# Side-chain changes in a nanobody designed against a restriction endonuclease S subunit

The target was subunit S of a Corynebacterium restriction endonuclease, possibly a single domain of it: MPVVDSSIWQEFVIGDLFEVKTSRTYAVRELEEITVGDEETINYVVRTKFNNGIKYRVHNTNELVVCPAGTISFGAENSVFFYQDEDYVVGRDVAYVDTQHLSRKVCLFLTAVLNTLTNRYSYD

The starting binder was a nanobody of 119 residues: QVQLVESGGGLVQAGGTLKLSCAASGSVSGIIRMAWYRQAPGKQRELVASINSRDGTKYADSVKGRFTISKDNAENTLYLRMNSLKPEDTAVYYCKARVLYSSDTYVYWGQGTQVTVSS

Structure prediction before any mutation:
């Protein structure tokens, strides 16, 4: 089998079939902490490979530029893909695949495929 | 631009039911989240319920099990079914839409509809 650079096929497949979008990114200091009883909260998605990419929830102000629910977040450099069931804000170097037109089931399948292929080519 | 018009408020006895509607018009394809808020006299506006583009819902603890948020995408209309109403539910209820354009977020509000729950 030919050796394929995962970054090349990743860009080719995603760019040909789905729109990759960026959003305004936020550092922790730009975000407001939640308080007890706060009903205005939103997930803060960063480059971590744990917890579906979620660092924690932050206070959801009207000024935040949010990424839509139903999209697949990923770290631009580490290529760990997560399907996001809720609206979210992102930290540095996190982008998303705009999958809003696809069913949740298709998105979960796509997320698993993208992670499997990325892991396969990340091994030496 | 998105315009939001609420209806369905009114006077109701404790234990009663109301269904609020919010008709959205204008550039509605960019709406990524809709919500109901309420504001009682002398209090800050508070979230009641929200629904995202994937029908994921969230509710304030004070209304869980009593209120149901839903939407009709074909008619661009948001609903709030309010059951087992209590006097403390008395407030002006506002519809809110969060809209994403070209990587910017915009928020639009309706004018509100009064809900009054008598004991």

The site lay mostly on target loops, including an acidic stretch around Glu40, the run from Asn60 to Ala69, and residues near Glu86 and Thr99. Each chain is numbered sequentially, without an antibody numbering scheme. All structures and effects on binding were computed, and none was measured. Each trial altered the reference, meaning the best design so far, which was replaced only when a variant surpassed it.

## CDR2 and CDR3

The first trial put leucine in place of Arg54 and lysine in place of Arg98. Arg54 had rested against target Ala69 and Gly70 and hydrogen-bonded to the backbone of Gly70, Thr99 and Leu102. Arg98 had bonded to target Asn60 and the backbone of Thr61 and Leu64, and lay against Val66. Predicted binding strength was far lower than for the reference, and no reliable complex emerged. Neither replacement can donate hydrogen bonds as widely as arginine, although their effects could not be separated.

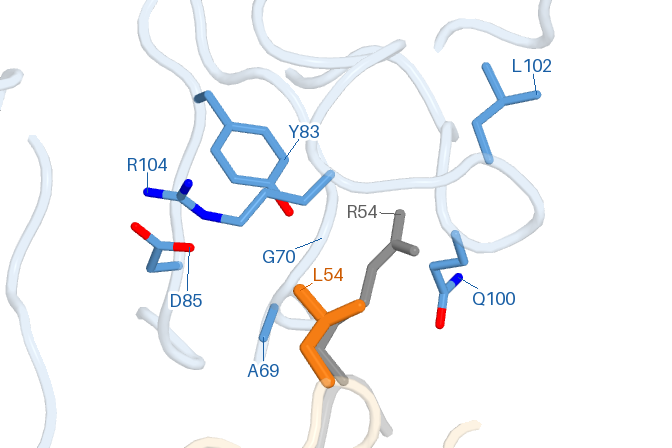
Leucine (orange) in place of Arg54 (gray), with target residues including Ala69, Gly70 and Leu102 in blue. Only one of the repeated predictions is pictured each time, with dashes for its possible hydrogen bonds; the description keeps to bonds found in a majority of the models.

Valine in place of Ser53, which had only grazed target Ala69, gave a predicted loss of affinity. The variant could not be positioned with confidence. A branched side chain may have disturbed the loop beside Arg54, but the contacts offered no explanation.

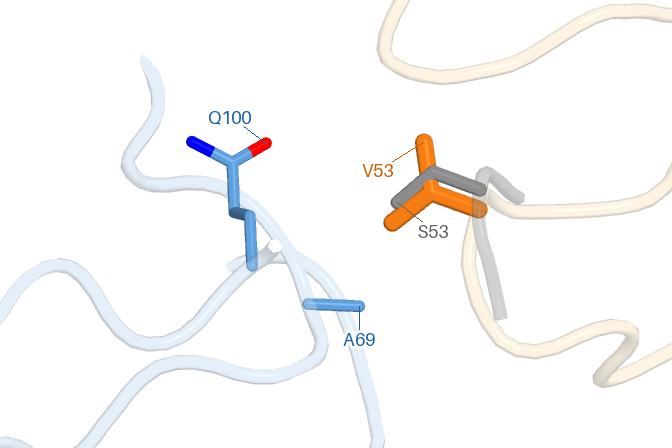
Valine in place of Ser53, with target Ala69 and Gln100.

Phenylalanine in place of Lys58 was combined with proline in place of Leu100. The lysine had formed a salt bridge with target Glu86 while lying near the like-charged Arg57, and the leucine had packed against target Pro68. The modelled hold on the target loosened greatly, leaving no dependable arrangement. Either an aromatic ring among charges or a proline constraining CDR3 could have been responsible.

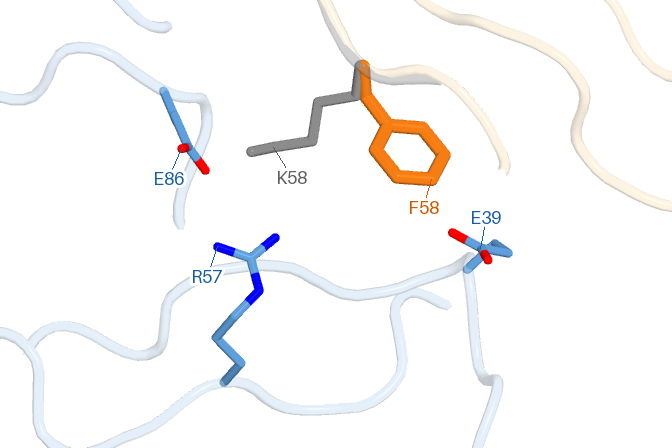
Phenylalanine in place of Lys58, overlaid on the earlier pose, with target Glu39, Arg57 and Glu86.

Tyrosine in place of Leu100 altered the contact with target Pro68 on its own. The model suggested that this severely hindered recognition, and it found no convincing binding mode. The rigid ring was perhaps too bulky for the space.

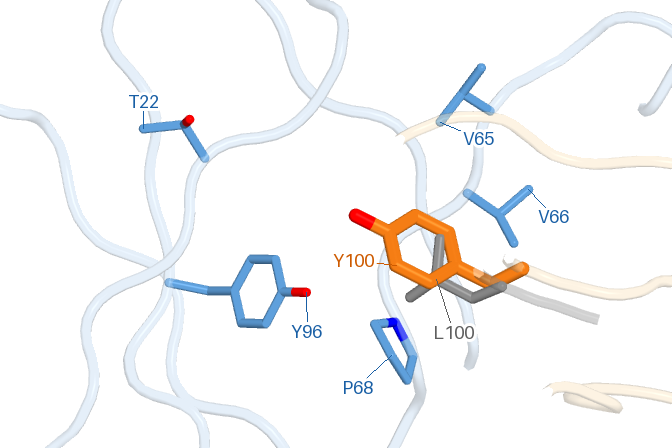
Tyrosine in place of Leu100, with target Val66, Pro68 and Tyr96.

The next trial introduced glutamine in place of Lys58, which sat between target Glu86 and Arg57, and methionine in place of Asp104, which had brushed target Val65. The pair was a probable improvement and became the reference. Gln58 hydrogen-bonded to target Thr41, including its backbone, while Met104 made no lasting contact. Binder Arg33 gained a salt bridge to target Asp87 and binder Ser50 a bond to target Glu40, although Arg54 lost its bond to target Thr99. A neutral amide plausibly relieved repulsion from Arg57, but neither change was tested alone.

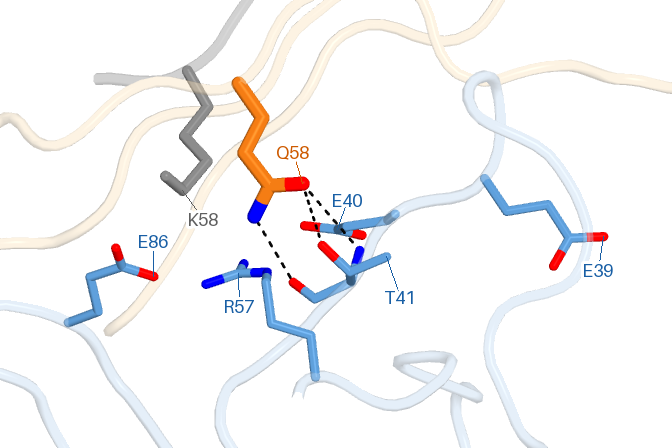
Glutamine in place of Lys58, with target Thr41, Arg57 and Glu86.

## CDR1 and CDR3 around target Val66 and Pro68

Glutamine in place of Ile32 changed a CDR1 residue that had packed against target Val66 and Pro68. Predicted binding seemed far weaker than for the reference, and the orientation of the binder became uncertain. A polar amide was probably a poor partner for this nonpolar patch.

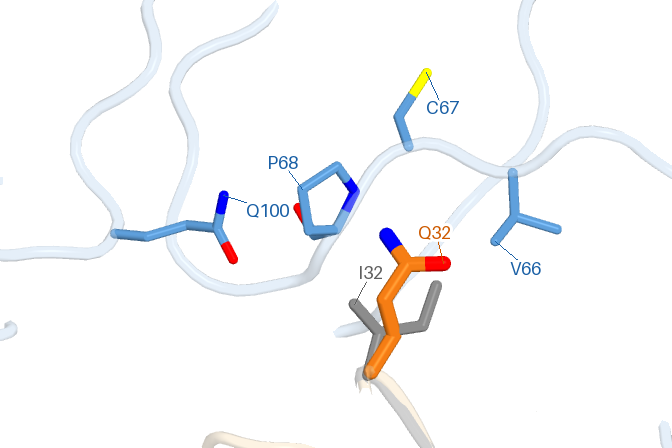
Glutamine in place of Ile32, overlaid on the earlier pose, with target Val66 and Pro68.

Tyrosine in place of Arg33 was paired with threonine in place of Val107. The arginine had lain against target Glu40 and formed salt bridges with it and Asp87, while the valine had rested on target Asn62. The variant showed a large predicted loss of affinity and no trustworthy complex. Removing a positive charge between acidic residues was a plausible cause, though the threonine may have contributed.

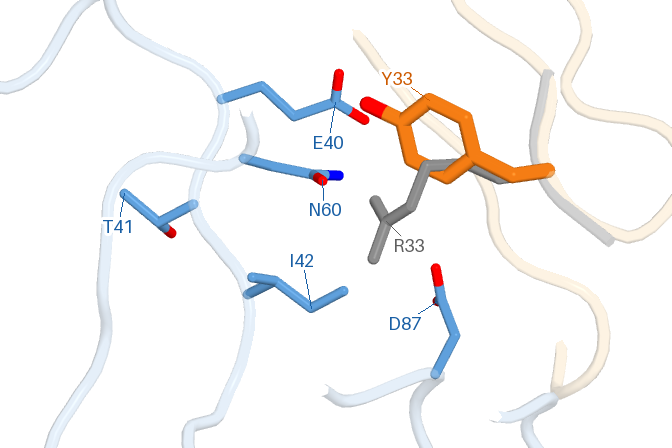
Tyrosine in place of Arg33, overlaid on the earlier pose, with target Glu40 and Asp87.

With aspartate in place of Leu100, the neighbour of target Pro68, the computed hold loosened sharply. No reliable placement was found. A short, charged side chain would be expected to cover the proline ring poorly and to be costly to bury.

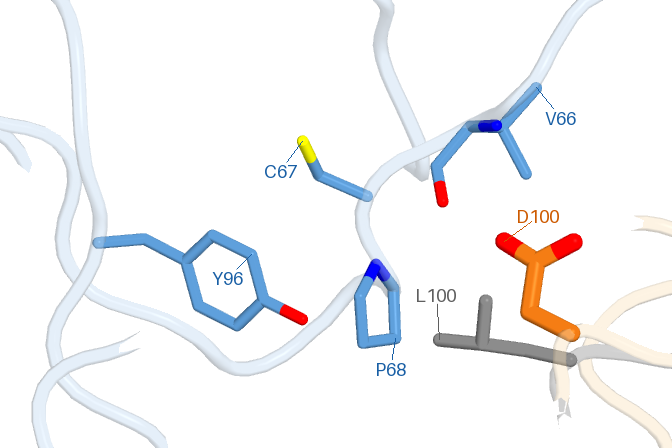
Aspartate in place of Leu100, overlaid on the earlier pose, with target Val66 and Pro68.

Methionine in place of Leu100 was then tried against the same target proline. The model suggested that it enhanced recognition, and the change was carried forward. Met100 kept the packing on Pro68, and binder Met104 settled against target Val65, while Ile32 lost contact with target Pro68 and binder Thr105 lost its bond to the target Val66 backbone. A flexible, unbranched, nonpolar chain may have fitted better than leucine, tyrosine or aspartate.

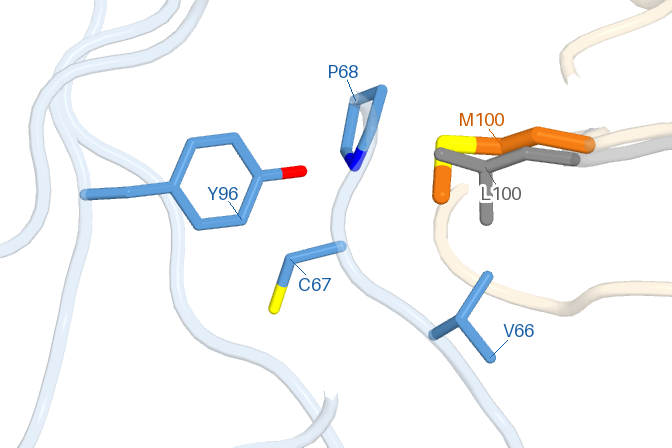
Methionine in place of Leu100, with target Val66, Pro68 and Tyr96.

Aspartate in place of Met104 restored the starting residue and was accompanied by valine in place of Tyr106. The methionine had packed on target Val65, whereas the tyrosine had no persistent partner. Together they were a probable improvement and formed the new reference. Asp104 only skimmed Val65, and Val106 made no stable contact. However, binder Gln58, Arg98 and Thr105 gained hydrogen bonds to the target backbone at Glu39, Asn62 and Val66, respectively, and binder Glu46 was no longer near the like-charged target Asp38. The benefit therefore appeared indirect, perhaps through the shape of CDR3, and could not be assigned to either change.

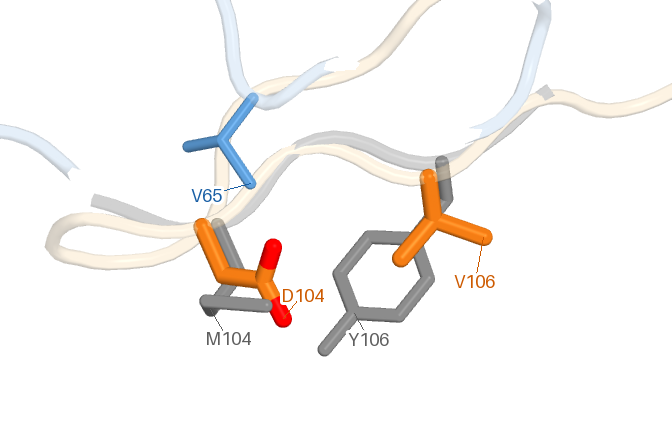
Aspartate in place of Met104 and valine in place of Tyr106, with target Val65.

Tyrosine in place of Ile32 and isoleucine in place of Val107 enlarged side chains that had touched target Val66 and Pro68, and target Asn62, respectively. Binding strength was predicted to be far below that of the reference. Tyr32 packed on Val66 and target Asp87 but left Pro68, while Ile107 stayed on Asn62. Binder Arg98 lost its bond to the Asn62 backbone and its packing on Val66, and Thr105 lost its bond to Val66. The added bulk may have pushed CDR3 away from this target loop.

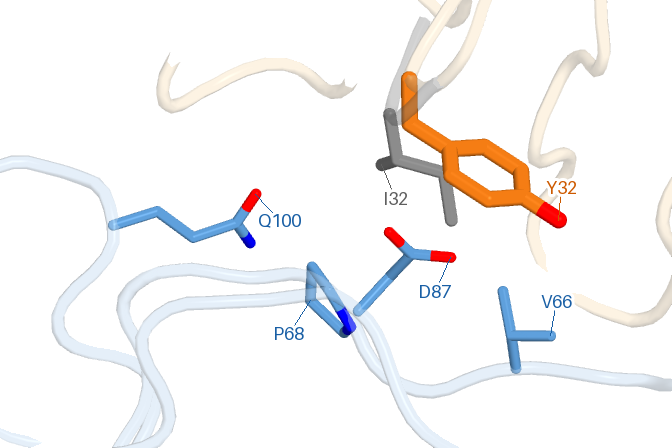
Tyrosine in place of Ile32, with target Val66, Pro68 and Asp87.

## Charged and hydrogen-bonding contacts

Tyrosine in place of Arg33 was next combined with leucine in place of Gln58. The arginine had bridged target Glu40 and Asp87, and the glutamine had bonded to the target backbone at Glu39 and Thr41. The model suggested greatly hindered recognition and gave no credible complex. Both changes removed polar partners of the acidic loop, so either could account for the result.

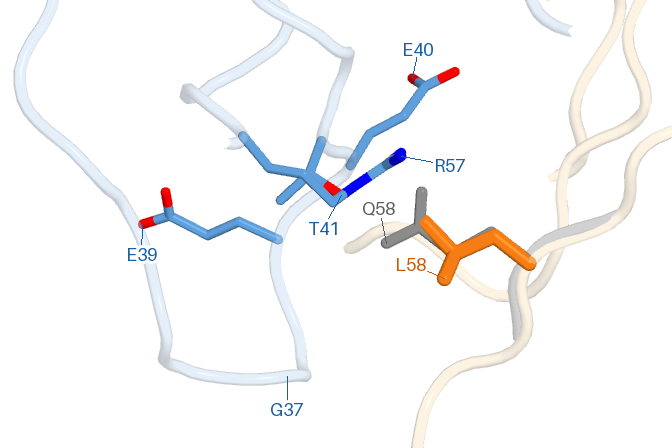
Leucine in place of Gln58, overlaid on the earlier pose, with target Glu39, Glu40 and Thr41.

Histidine in place of Arg54 isolated the residue that bonded to the target backbone at Gly70, Thr99 and Leu102. This was a probable impairment, and a large one. His54 retained the packing on target Ala69 and Gly70 but none of the hydrogen bonds, suggesting that the reach and donor groups of arginine mattered beyond packing alone.

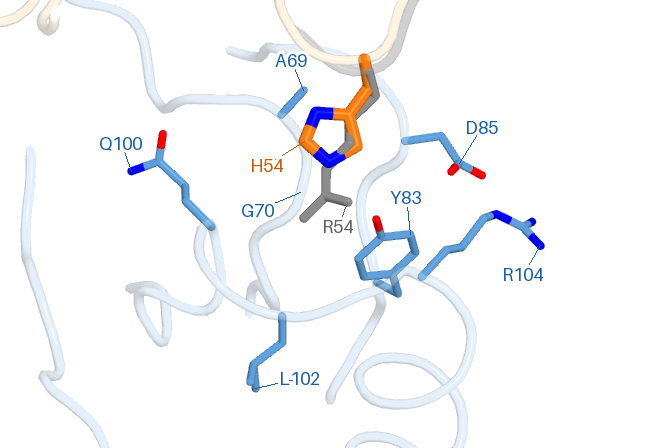
Histidine in place of Arg54, with target Ala69, Gly70 and Leu102.

Tryptophan in place of Lys96 came with valine in place of Met100. The lysine had formed a salt bridge with target Glu40 and a hydrogen bond with Asn62, and the methionine had covered target Pro68. Predicted binding seemed much weaker, with no well-defined complex. The lost charge, the large ring or the shorter reach of valine could each have contributed.

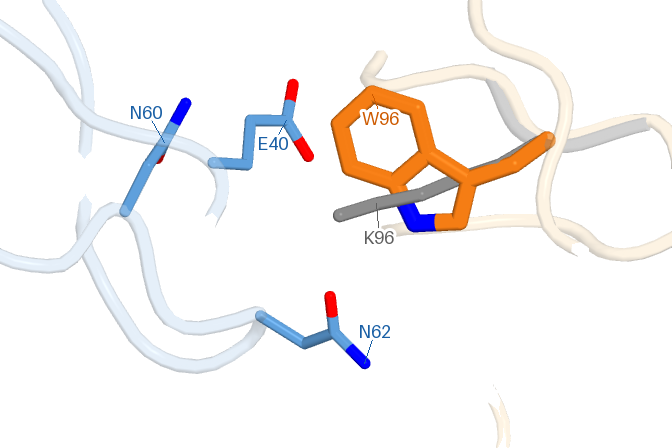
Tryptophan in place of Lys96, overlaid on the earlier pose, with target Glu40, Asn60 and Asn62.

## Lightly contacting positions

Glycine in place of Ser103, which had lightly touched target Thr22, Ser23 and Val65, left predicted affinity about level, and the reference was kept. Gly103 still brushed Val65, and binder Tyr37 gained packing on target Glu40. The serine side chain apparently contributed little.

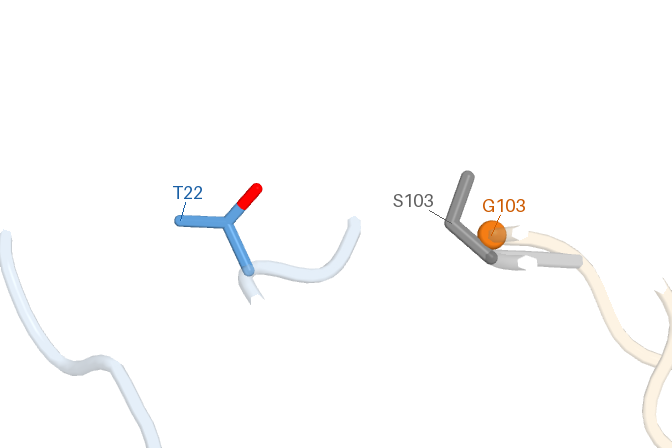
Glycine in place of Ser103, with target Thr22.

With glutamine in place of Ser50, by then only in slight contact with target Glu40, the modelled hold loosened greatly. The binder could not be placed reliably. The longer side chain may have crowded the polar contacts around Glu40.

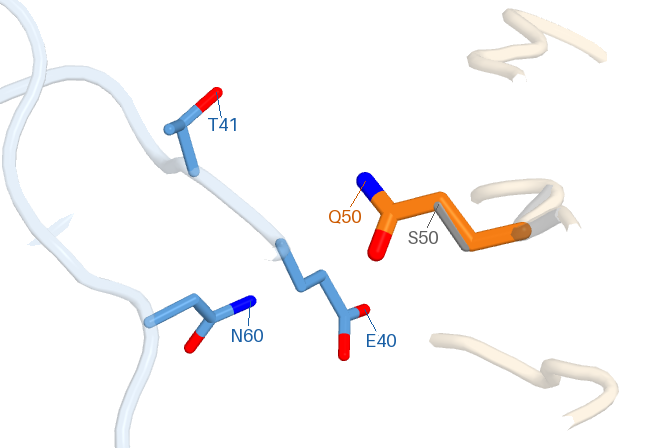
Glutamine in place of Ser50, with target Glu40, Thr41 and Asn60.

Valine in place of Asp104 changed a residue that scarcely met target Val65. The model suggested that recognition was strongly hindered. Val104 was equally marginal, but distant contacts shifted. Binder Tyr37 moved its hydrogen bond from target Glu40 to Asp38, Arg33 gained packing on Glu40, and Arg54 and Gln58 lost their bonds to target Thr99 and Glu39, respectively. Since methionine had been accommodated here, branching near the backbone was a likelier cause than nonpolar character, though the local contacts did not explain the loss.

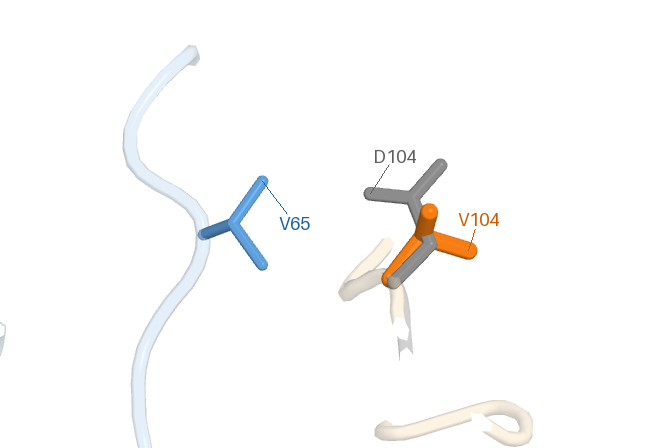
Valine in place of Asp104, with target Val65.

## The interface as a whole

The best design carried glutamine in place of Lys58, methionine in place of Leu100 and valine in place of Tyr106. It was predicted to bind far better than the starting nanobody, with a confidently modelled interface.

Its sequence was: QVQLVESGGGLVQAGGTLKLSCAASGSVSGIIRMAWYRQAPGKQRELVASINSRDGTQYADSVKGRFTISKDNAENTLYLRMNSLKPEDTAVYYCKARVMYSSDTVVYWGQGTQVTVSS

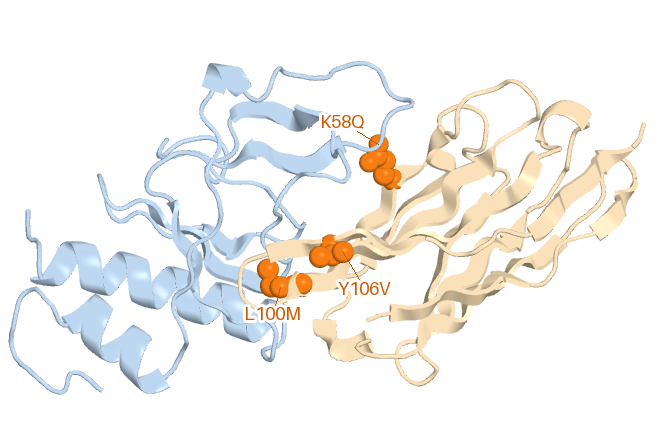
The final complex, with the target in pale blue, the binder in pale orange and side chains differing from the start as orange spheres.

The predictions favoured long hydrogen-bond donors directed at the target backbone: Arg54 at Gly70, Thr99 and Leu102, and Arg98 along Thr61 to Leu64, with Thr105 bonding nearby. They favoured positive charge from Arg33 and Lys96 opposite target Glu40, with Arg33 also reaching Asp87, and a neutral polar Gln58 near target Arg57. The evidence for positions 33, 58, 96 and 98 came only from paired changes.

The target's Val66 and Pro68 were best served by moderately sized nonpolar side chains, namely Ile32 and a flexible Met100. The predictions argued against polar or aromatic residues at those binder positions, shortening Arg54, glutamine at position 50, and valine at positions 53 and 104, where even a lightly contacting residue could not be changed freely.